Designing a minibinder against demethylmenaquinone methyltransferase

A glutamine on a strand of the target, a polar side chain among greasy neighbors, marks this site on demethylmenaquinone methyltransferase from Betaproteobacteria. All structures and binding effects here are model predictions, and experiments might show otherwise.

Target: MTVHDQPYRQSSLLRLSYSLIAPLYDAVIERPMRRARQQSLRALPTDASKRVLISGVGTGLDLPWLPAMHHYTALDFNPAMLARAKPRSEKMGVQFVLGDSMALPFPNEHFDHVILHLIVAVVPEPQRCLSEAARVLKPGGTIILFDKFLQPQQRAPMRRLFNVVTRCFATRMDVVFEEVLRSTPELEVLSDTPMLGSGWFRGILLRKSADQSLN

Starting binder, 66 residues: MERTIDFEYDGKTYRLTMRIETIADETWEVYTLSRDGVPVLVMMIPYSSNFEENARRVLDTYGIDL

The predicted pose of the binder on its target:
Amino acid sequence: MTVHDQPYRQSSLLRLSYSLIAPLYDAVIERPMRRARQQSLRALPTDASKRVLISGVGTGLDLPWLPAMHHYTALDFNPAMLARAKPRSEKMGVQFVLGDSMALPFPNEHFDHVILHLIVAVVPEPQRCLSEAARVLKPGGTIILFDKFLQPQQRAPMRRLFNVVTRCFATRMDVVFEEVLRSTPELEVLSDTPMLGSGWFRGILLRKSADQSLN
Amino acid sequence: MERTIDFEYDGKTYRLTMRIETIADETWEVYTLSRDGVPVLVMMIPYSSNFEENARRVLDTYGIDL
């Protein structure tokens, strides 16, 4: 039969033996990342049911580790990501929203907590992502942030070079958290914990100022 | 199939539209909430036959209490 496939199928060249790659990836990347997610999510309270936004939920790797008592809204721009997240949400009610983390489709002061796991350093405008999270957060509420950030005094040419290669995918390897935070002065840092890679990944807990004059 | 509700809330005109879509090989109800003709919220809900309940979920997620 006439099967004229290209001599070099890209999927075949990229399908290196998974028996050689997958165990290393699981041990070095996925399992340590999973533990870091779990540690970061411990910042969610368990004494009362809360309204929680997951901005940039992706395929829902956080969902199995969330306390089931809260009302979750999970936002991602990609509908296929949300569909893949659904199986991980079966223990709890999750509302799936198609949206942009830099322009959240929610009113001001709507959520008690916002989770920003691995989203701030990925979006084109990290400052806008953080300020939108702060906008939809109630006064006194918290942002649970876990991401990779460049240290303030650090210039990593290797990370800069990587951003050039991946710019059409909007991947950011040069994001400095302290610079992002300056655009959102109503947030204060409650804790900042090194998680992975000698502090390349940080778990950061932020609180929105309680402002009596605006209520 | 497509269903639509129009209503007023807090001085603004809203329209909620539901469409059935296949996403990642599964059937979903995709709800779009528009305010004064501009989309403001899009939700994906696994296919069901309970439009009224799902519509209330959309409004609650956005922060509208009817």
């Amino acid at each position: 039969m006439t099967v004229h496939d290209q001599p070099y199928r890209q999927s075949s060249l990229l399908r290196l033996s998974y028996s050689l790659i997958a165990p290393l990836y699981d041990a070095v990347i996925e399992r340590p990342m999973r533990r870091a997610r779990q540690q970061s999510l411990r910042a969610l309270p368990t004494d009362a049911s809360k309204r929680v936004l997951i901005s940039g939920v992706g395929t829902g790797l956080d969902l199995p580790w969330l306390p089931a008592m809260h009302h979750y809204t999970a936002l991602d721009f990609n509908p296929a990501m949300l569909a893949r997240a659904k199986p991980r949400s079966e223990k709890m009610g999750v509302q799936f929203v198609l949206g942009d983390s830099m322009a959240l489709p929610f009113p001001n002061e709507h959520f008690d907590h916002v989770i920003l796991h691995l989203i701030v350093a990925v979006v084109p405008e990290p400052q806008r992502c953080l300020s939108e999270a702060a906008r939809v957060l109630k006064p006194g509420g918290t942002i649970i942030l876990f991401d990779k950030f460049l240290q303030p005094q650090q210039r990593a040419p290797m990370r800069r070079l990587f951003n050039v290669v991946t710019r059409c995918f909007a991947t950011r390897m040069d994001v400095v958290f302290e610079e992002v935070l300056r655009s959102t002065p109503e947030l204060e840092v409650l804790s900042d914990t090194p998680m992975l890679g000698s502090g390349w990944f940080r778990g950061i807990l932020l609180r929105k100022s309680a402002d009596q004059s605006l209520n | 199939m497509e269903r639509t509700i129009d209503f007023e809330y807090d001085g603004k005109t809203y329209r909620l539209t539901m469409r059935i879509e296949t996403i990642a090989d599964e059937t979903w109800e995709v709800y779009t909430l528009s305010r004064d003709g501009v989309p403001v919220l899009v939700m994906m809900i696994p296919y069901s036959s309970n439009f009224e309940e799902n519509a209330r979920r959309v409004l609650d997620t956005y922060g509208i209490d009817l």

The binder's fourth strand pairs with the target's, with backbone hydrogen bonds from binder Val42 to target Leu98 and from binder Met44 to target Phe96. That glutamine, target Gln95, lies alongside. Binder Ile23, Glu26 and Trp28 face the target helix running from Pro79 to Lys86, while the binder's helix reaches target Arg51, Gln95, Pro105 and His110. Every substitution is in the binder, and each variant is built on and compared with the incumbent, the best design so far.

Variant 1. Problem: What happens with histidine in place of Ile23, leucine in place of Val42, threonine in place of Arg57 and serine in place of Asp60? Solution: Computed binding goes down sharply, and no reliable complex emerges. The original residues touch target Pro79, Leu98, Gln95 and Arg51, respectively. With so much of the interface altered at once, no single substitution can be blamed.

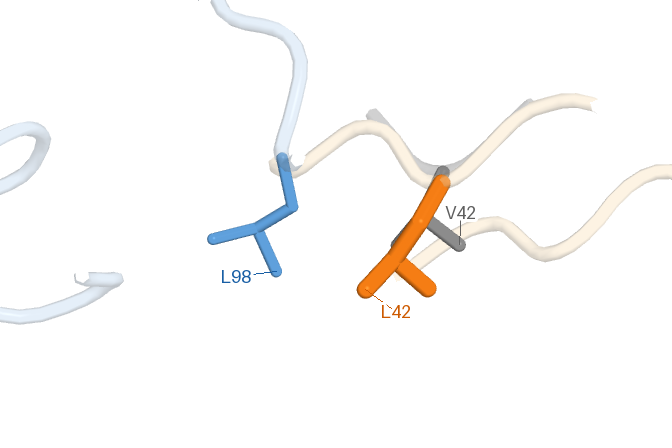
Leucine in place of Val42 beside target Leu98, overlaid on the incumbent's pose, with the old side chain gray, the new one orange and target residues blue. Only one of the repeated predictions is pictured each time, with dashes for its possible hydrogen bonds; the text goes by what most predictions agree on, which may be fewer bonds.

Variant 2. Problem: How does the binder fare with aspartate in place of Trp28 and glutamine in place of Val42? Solution: The calculation disfavors the pair and leaves its placement uncertain. Trp28 covers target Ala83 and Lys86, and Val42 rests against target Leu98. Both replacements are polar, so lost hydrophobic contact is a plausible cause.

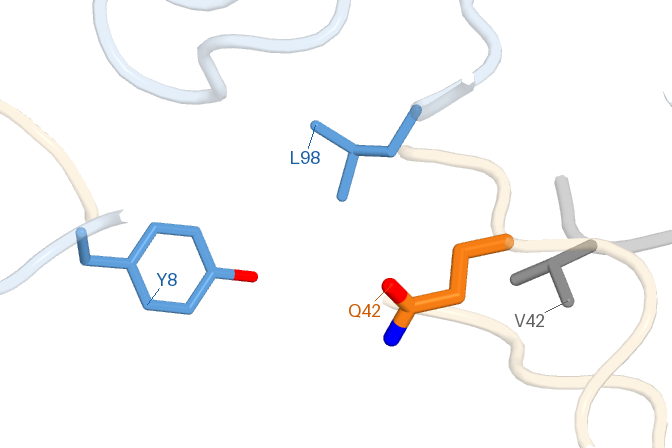
Glutamine in place of Val42, with target Tyr8 and Leu98.

Variant 3. Problem: What follows from isoleucine in place of Leu41 and glutamine in place of Met43? Solution: Computed binding goes up, and this variant becomes the incumbent. Ile41 keeps leucine's contacts with target Val97 and Pro105 and also reaches Phe106. Gln43 still lies against target Val97, but its amide hydrogen-bonds to target Gln95, which methionine merely touches. Either change could supply the gain.

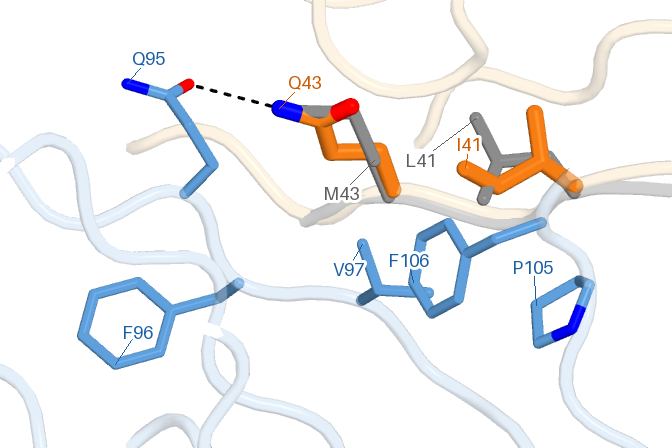
Isoleucine in place of Leu41 and glutamine in place of Met43, with target Gln95, Val97, Pro105 and Phe106.

Variant 4. Problem: What about aspartate in place of Glu26 and methionine in place of Arg57? Solution: This combination is disfavored by the calculation. The shorter acid loses the salt bridge to target Lys86, and methionine only grazes target Gln95, where arginine donates a hydrogen bond. Either loss may contribute.

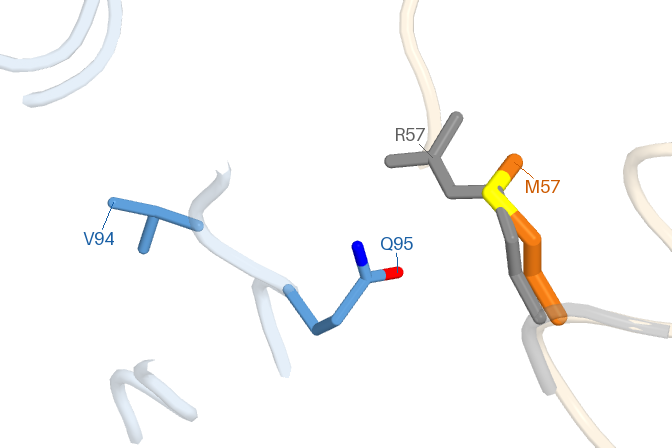
Methionine in place of Arg57, with target Val94 and Gln95.

Variant 5. Problem: How does the calculation treat tyrosine in place of Trp28 and valine in place of Gln43? Solution: It strongly disfavors them. Tyrosine still meets target Ala83 and Lys86, though with a smaller ring system. Valine touches target Gln95 but gives up the hydrogen bond and the contact with target Val97. New contacts from binder Asp60's backbone to target Arg51 and from binder Thr61 to target Gln95 evidently do not compensate.

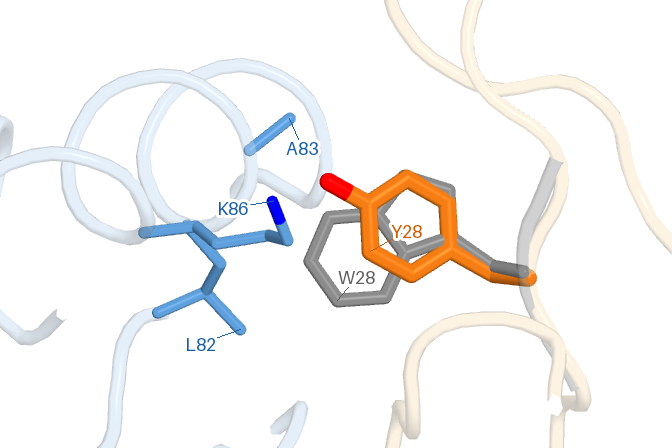
Tyrosine in place of Trp28, with target Leu82, Ala83 and Lys86.

Variant 6. Problem: And tyrosine in place of Trp28 together with alanine in place of Ile41? Solution: Computed binding drops steeply, with no dependable docking. Alanine is probably too short to fill isoleucine's space against target Val97, Pro105 and Phe106. However, this variant and the last share Tyr28, so the smaller ring is also a suspect.

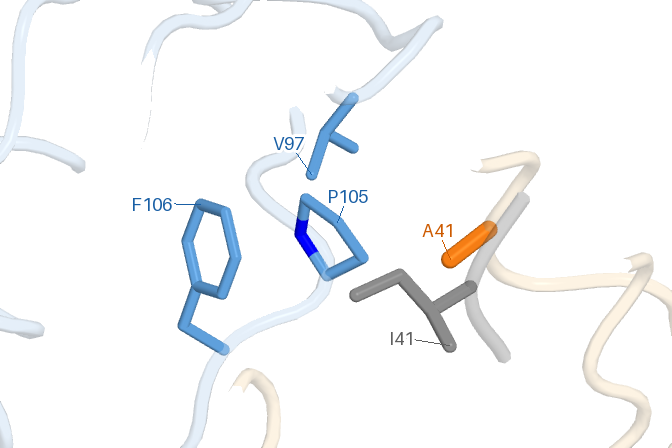
Alanine in place of Ile41, with target Val97, Pro105 and Phe106.

Variant 7. Problem: What comes of valine in place of Ile23, arginine in place of Ala24, proline in place of Arg57 and isoleucine in place of Thr61? Solution: The set is heavily disfavored by the calculation, which cannot settle on a complex. Proline may distort the binder helix that hydrogen-bonds to target Gln95 and His110, and Arg24 brings positive charge toward target Arg84. Neither explanation is tested separately.

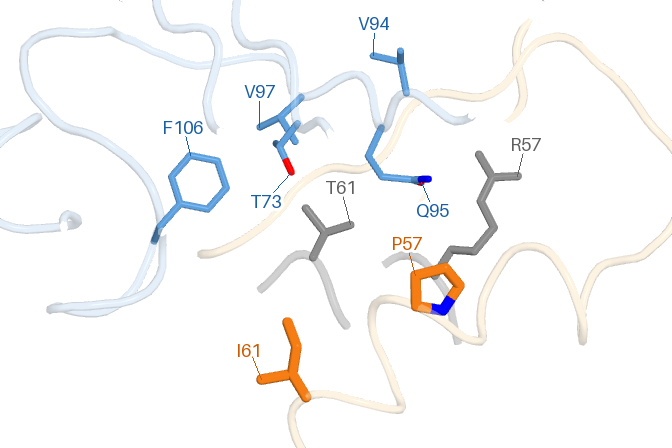
Isoleucine in place of Thr61 and proline in place of Arg57, overlaid on the incumbent's pose near target Gln95, Val97 and Phe106.

Variant 8. Problem: What is the effect of glutamate in place of Ala24 and isoleucine in place of Val42? Solution: The calculation favors them, making this the new incumbent. Where alanine only brushes target Ala83, Glu24 stretches from its loop along target Ala80, Ala83 and Arg84 and forms a salt bridge with that arginine. Ile42 preserves the backbone bond and side-chain contact with target Leu98, and binder Asp60 adds a backbone bond to target Arg51. The glutamate is the likelier contributor, though it is not isolated.

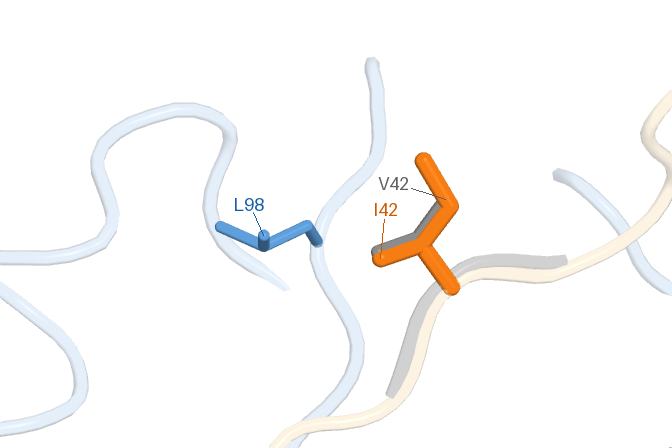
Isoleucine in place of Val42, with target Leu98.

Variant 9. Problem: How do aspartate in place of Glu26 and tryptophan in place of Gln43 perform? Solution: Computed binding goes down a long way. Position 26 hardly meets target Lys86 before or after. Tryptophan lies against target Gln95 and Val97 without glutamine's hydrogen bond, while binder Arg57 loses its bond to target Gln95 and binder Asp60 its links to target Arg51. The bulky ring may push the binder's helix aside.

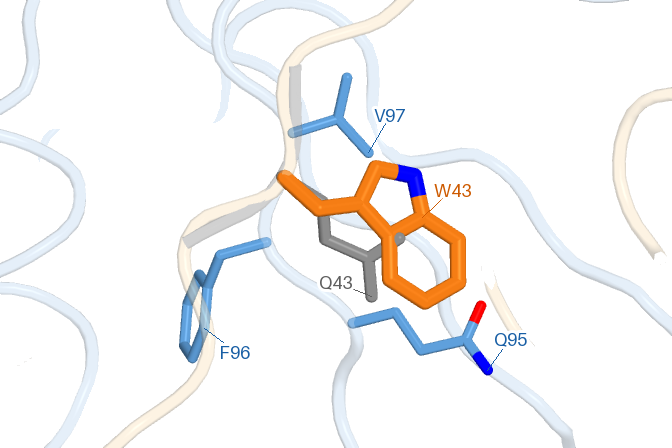
Tryptophan in place of Gln43, with target Gln95, Phe96 and Val97.

Variant 10. Problem: What if the binder has tyrosine in place of both Glu24 and Arg57, histidine in place of Thr61 and serine in place of Gly63? Solution: The calculation strongly disfavors this variant and offers no trustworthy arrangement. Tyrosine cannot reproduce the salt bridge to target Arg84, and the other substitutions may disturb the region facing target Gln95 and His110.

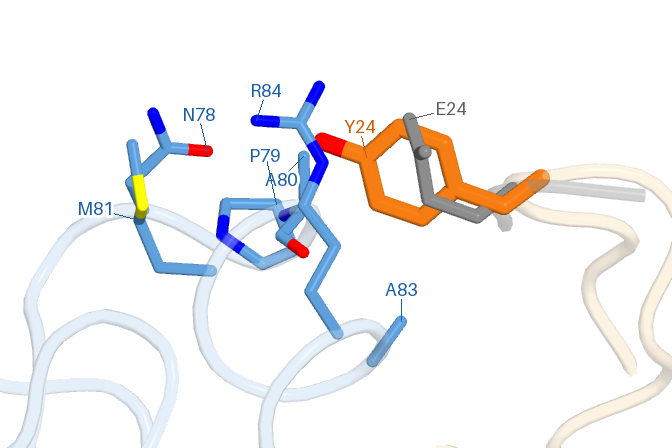
Tyrosine in place of Glu24, overlaid on the incumbent's pose beside target Ala80, Ala83 and Arg84.

Variant 11. Problem: What results from isoleucine in place of Thr17 and phenylalanine in place of Ile41? Solution: Computed binding falls markedly, and the binder's position is unresolved. Thr17 makes no lasting target contact, whereas Ile41 sits against target Val97, Pro105 and Phe106. A ring should suit that greasy patch chemically, so the contacts do not explain the result.

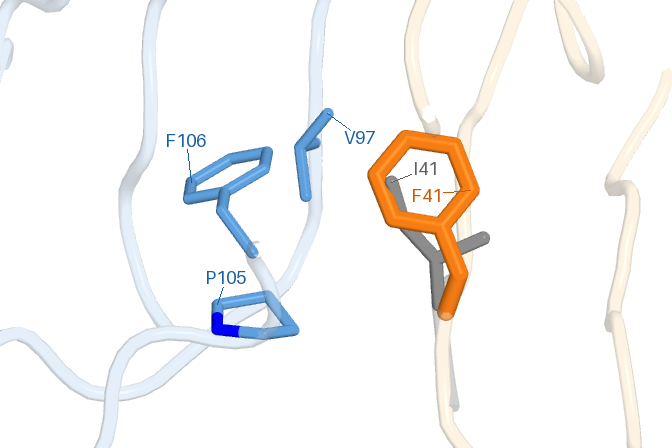
Phenylalanine in place of Ile41, overlaid on the incumbent's pose with target Val97, Pro105 and Phe106.

Variant 12. Problem: What about phenylalanine in place of Ile41 with glutamate in place of Asp60? Solution: Again computed binding goes far down, without a credible complex. Asp60 holds target Arg51 by a salt bridge and a backbone bond, which a longer acid might upset. Phe41 is common to this variant and the last, but neither tests it alone.

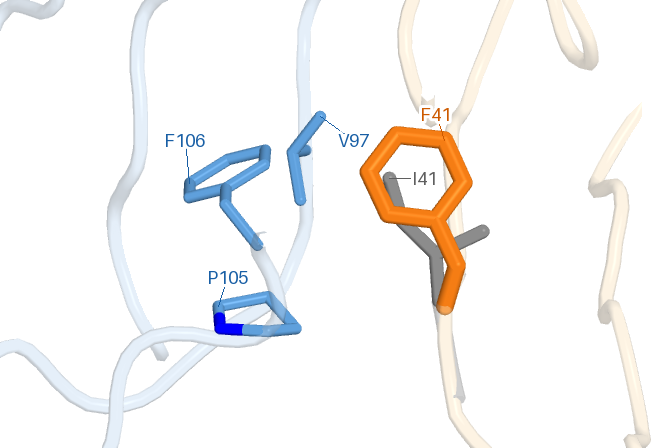
Phenylalanine in place of Ile41, overlaid on the incumbent's pose near target Val97, Pro105 and Phe106.

Variant 13. Problem: How does the design respond to tyrosine in place of Gln43, alanine in place of Pro46, lysine in place of Arg57 and proline in place of Asp60? Solution: It is strongly disfavored by the calculation. Ala46 still meets target Lys86, Tyr43 touches target Gln95 and Val97, and binder Thr61 gains contact with target Phe106. But positions 43 and 57 stop hydrogen-bonding to target Gln95, and proline gives up the bonds to target Arg51. Those polar losses probably outweigh the added contact.

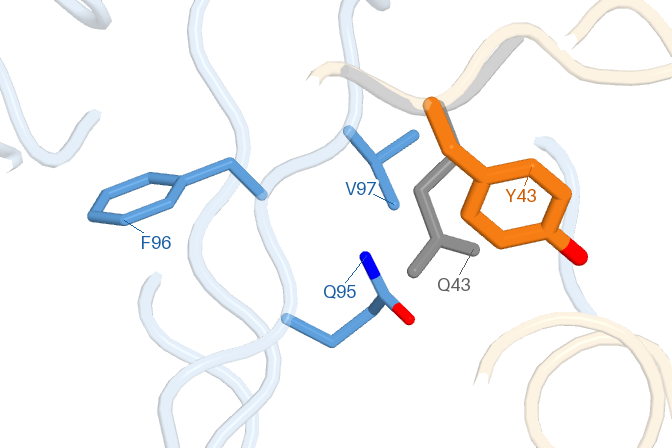
Tyrosine in place of Gln43, with target Gln95, Phe96 and Val97.

Variant 14. Problem: What happens with leucine in place of Glu24 and tyrosine in place of Ile41? Solution: Computed binding goes down. Tyr41 retains the contacts with target Val97, Pro105 and Phe106, and binder Arg57 and Thr61 now lean on target Gln95. Leucine covers target Ala80, Ala83 and Arg84 but cannot form the salt bridge, suggesting that charge matters here.

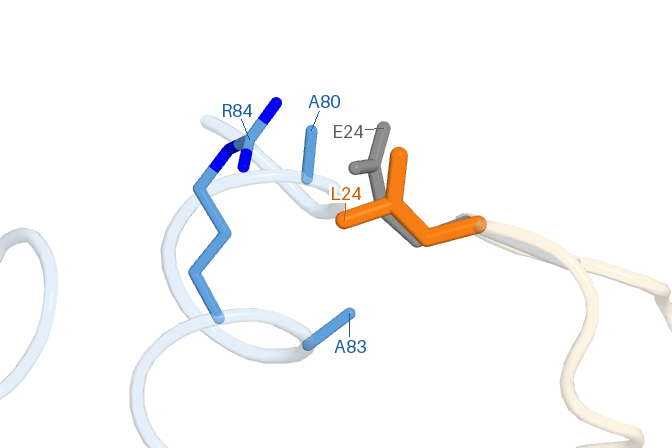
Leucine in place of Glu24, with target Ala80, Ala83 and Arg84.

Variant 15. Problem: What follows from lysine in place of Val38, phenylalanine in place of Ile41, aspartate in place of Asn50 and threonine in place of Arg57? Solution: Computed binding goes up, and the incumbent takes on all four. Phe41 meets target Val97, Pro105 and Phe106, as isoleucine does. Positions 38 and 50 stay clear of the target, and Thr57 forfeits the hydrogen bond to target Gln95. The contacts do not explain the gain. Phe41 and Thr57 both appear in earlier disfavored variants, so their effects seem to depend on the accompanying substitutions.

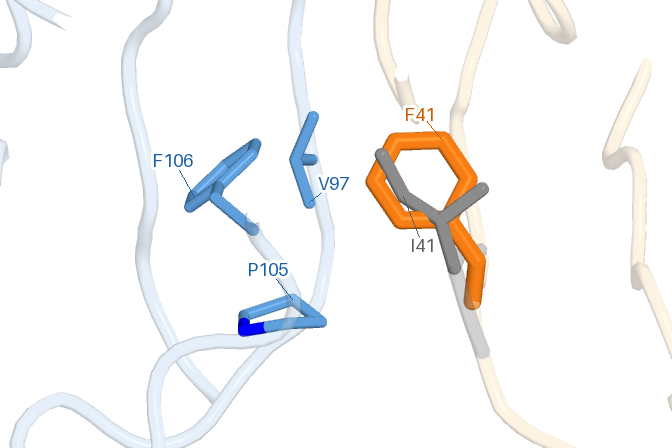
Phenylalanine in place of Ile41, with target Val97, Pro105 and Phe106.

Variant 16. Problem: How about lysine in place of Glu24, phenylalanine in place of Ile42, valine in place of Gln43 and histidine in place of Tyr62? Solution: The calculation disfavors them by a wide margin and cannot place the binder reliably. Lysine sets a like charge near target Arg84, valine cannot hydrogen-bond to target Gln95 through its side chain, and phenylalanine may crowd target Leu98. Tyr62 has little target contact to lose.

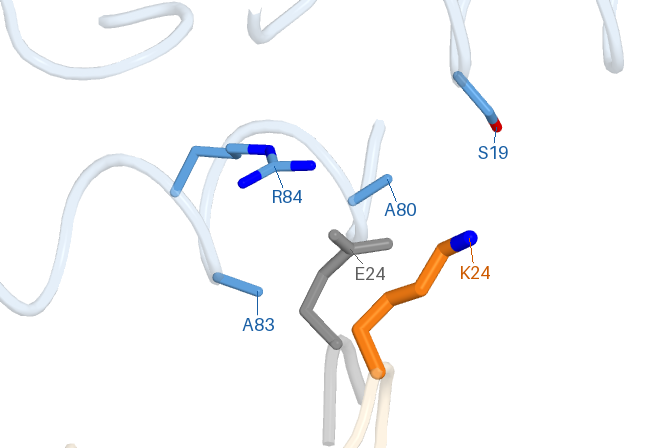
Lysine in place of Glu24, with target Ala80, Ala83 and Arg84.

Variant 17. Problem: What comes of leucine in place of both Ile23 and Ile42, proline in place of Glu24 and tyrosine in place of Phe41? Solution: Computed binding declines sharply, leaving the complex uncertain. Proline removes the charge that pairs with target Arg84 and may bend the binder's loop. The subtler changes facing target Pro79, Leu98 and Pro105 cannot be judged separately.

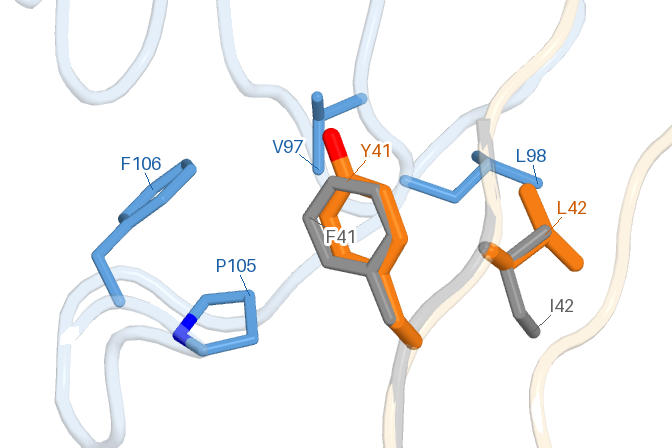
Leucine in place of Ile42 and tyrosine in place of Phe41, overlaid on the incumbent's pose with target Val97, Leu98, Pro105 and Phe106.

Variant 18. Problem: What is the effect of threonine in place of Glu2 and valine in place of Ile23? Solution: Computed binding is essentially unchanged, and the incumbent stays. Position 2 has no persistent target contact either way. Valine keeps isoleucine's contacts with target Pro79 and Ala83, so a slightly smaller branched side chain appears sufficient.

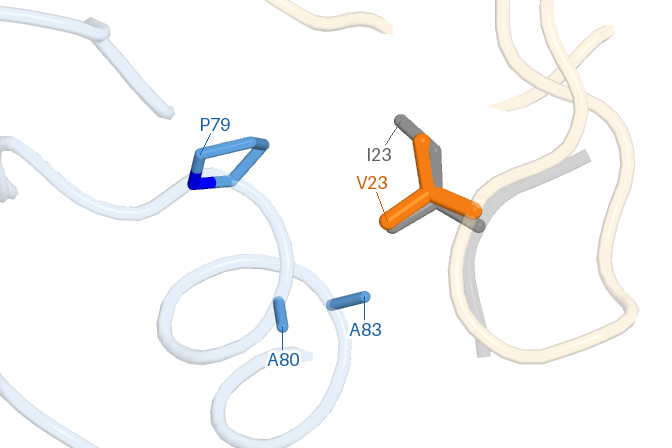
Valine in place of Ile23, with target Pro79, Ala80 and Ala83.

The best design is variant 15, which also carries the substitutions of variants 3 and 8. Its computed binding is far above the starting binder's, and its interface is predicted with confidence.

Final binder: MERTIDFEYDGKTYRLTMRIETIEDETWEVYTLSRDGKPVFIQMIPYSSDFEENARTVLDTYGIDL

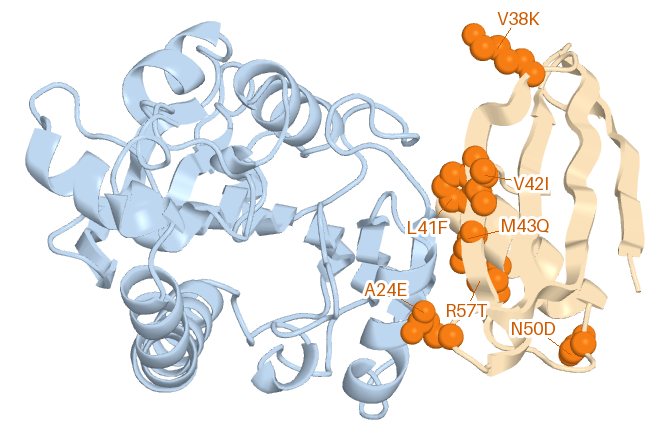
The whole final complex, with the target pale blue, the binder pale orange and side chains that differ from the start as orange spheres.

The predictions favor a binder strand whose backbone pairs with target Phe96 and Leu98 through positions 44 and 42. Along it, they favor a sizable hydrophobic side chain at 41 for target Val97, Pro105 and Phe106, either isoleucine or, in a suitable background, phenylalanine. Position 42 suits isoleucine or valine against target Leu98, and 43 suits glutamine, which hydrogen-bonds to target Gln95. Binder Met44, never varied, covers target Pro79 and Leu82.

Against the target helix, the predictions favor a branched hydrophobic residue at 23, glutamate at 24 for target Arg84, and Glu26, Trp28 and Pro46 around target Lys86. Binder Arg57's hydrogen bond appears dispensable. Since substitutions always come in combination, the cautions are inferences: avoid removing or reversing the charge at 24, shrinking Trp28 or position 41, replacing Gln43 with valine or an aromatic ring, and putting proline in the binder's helix.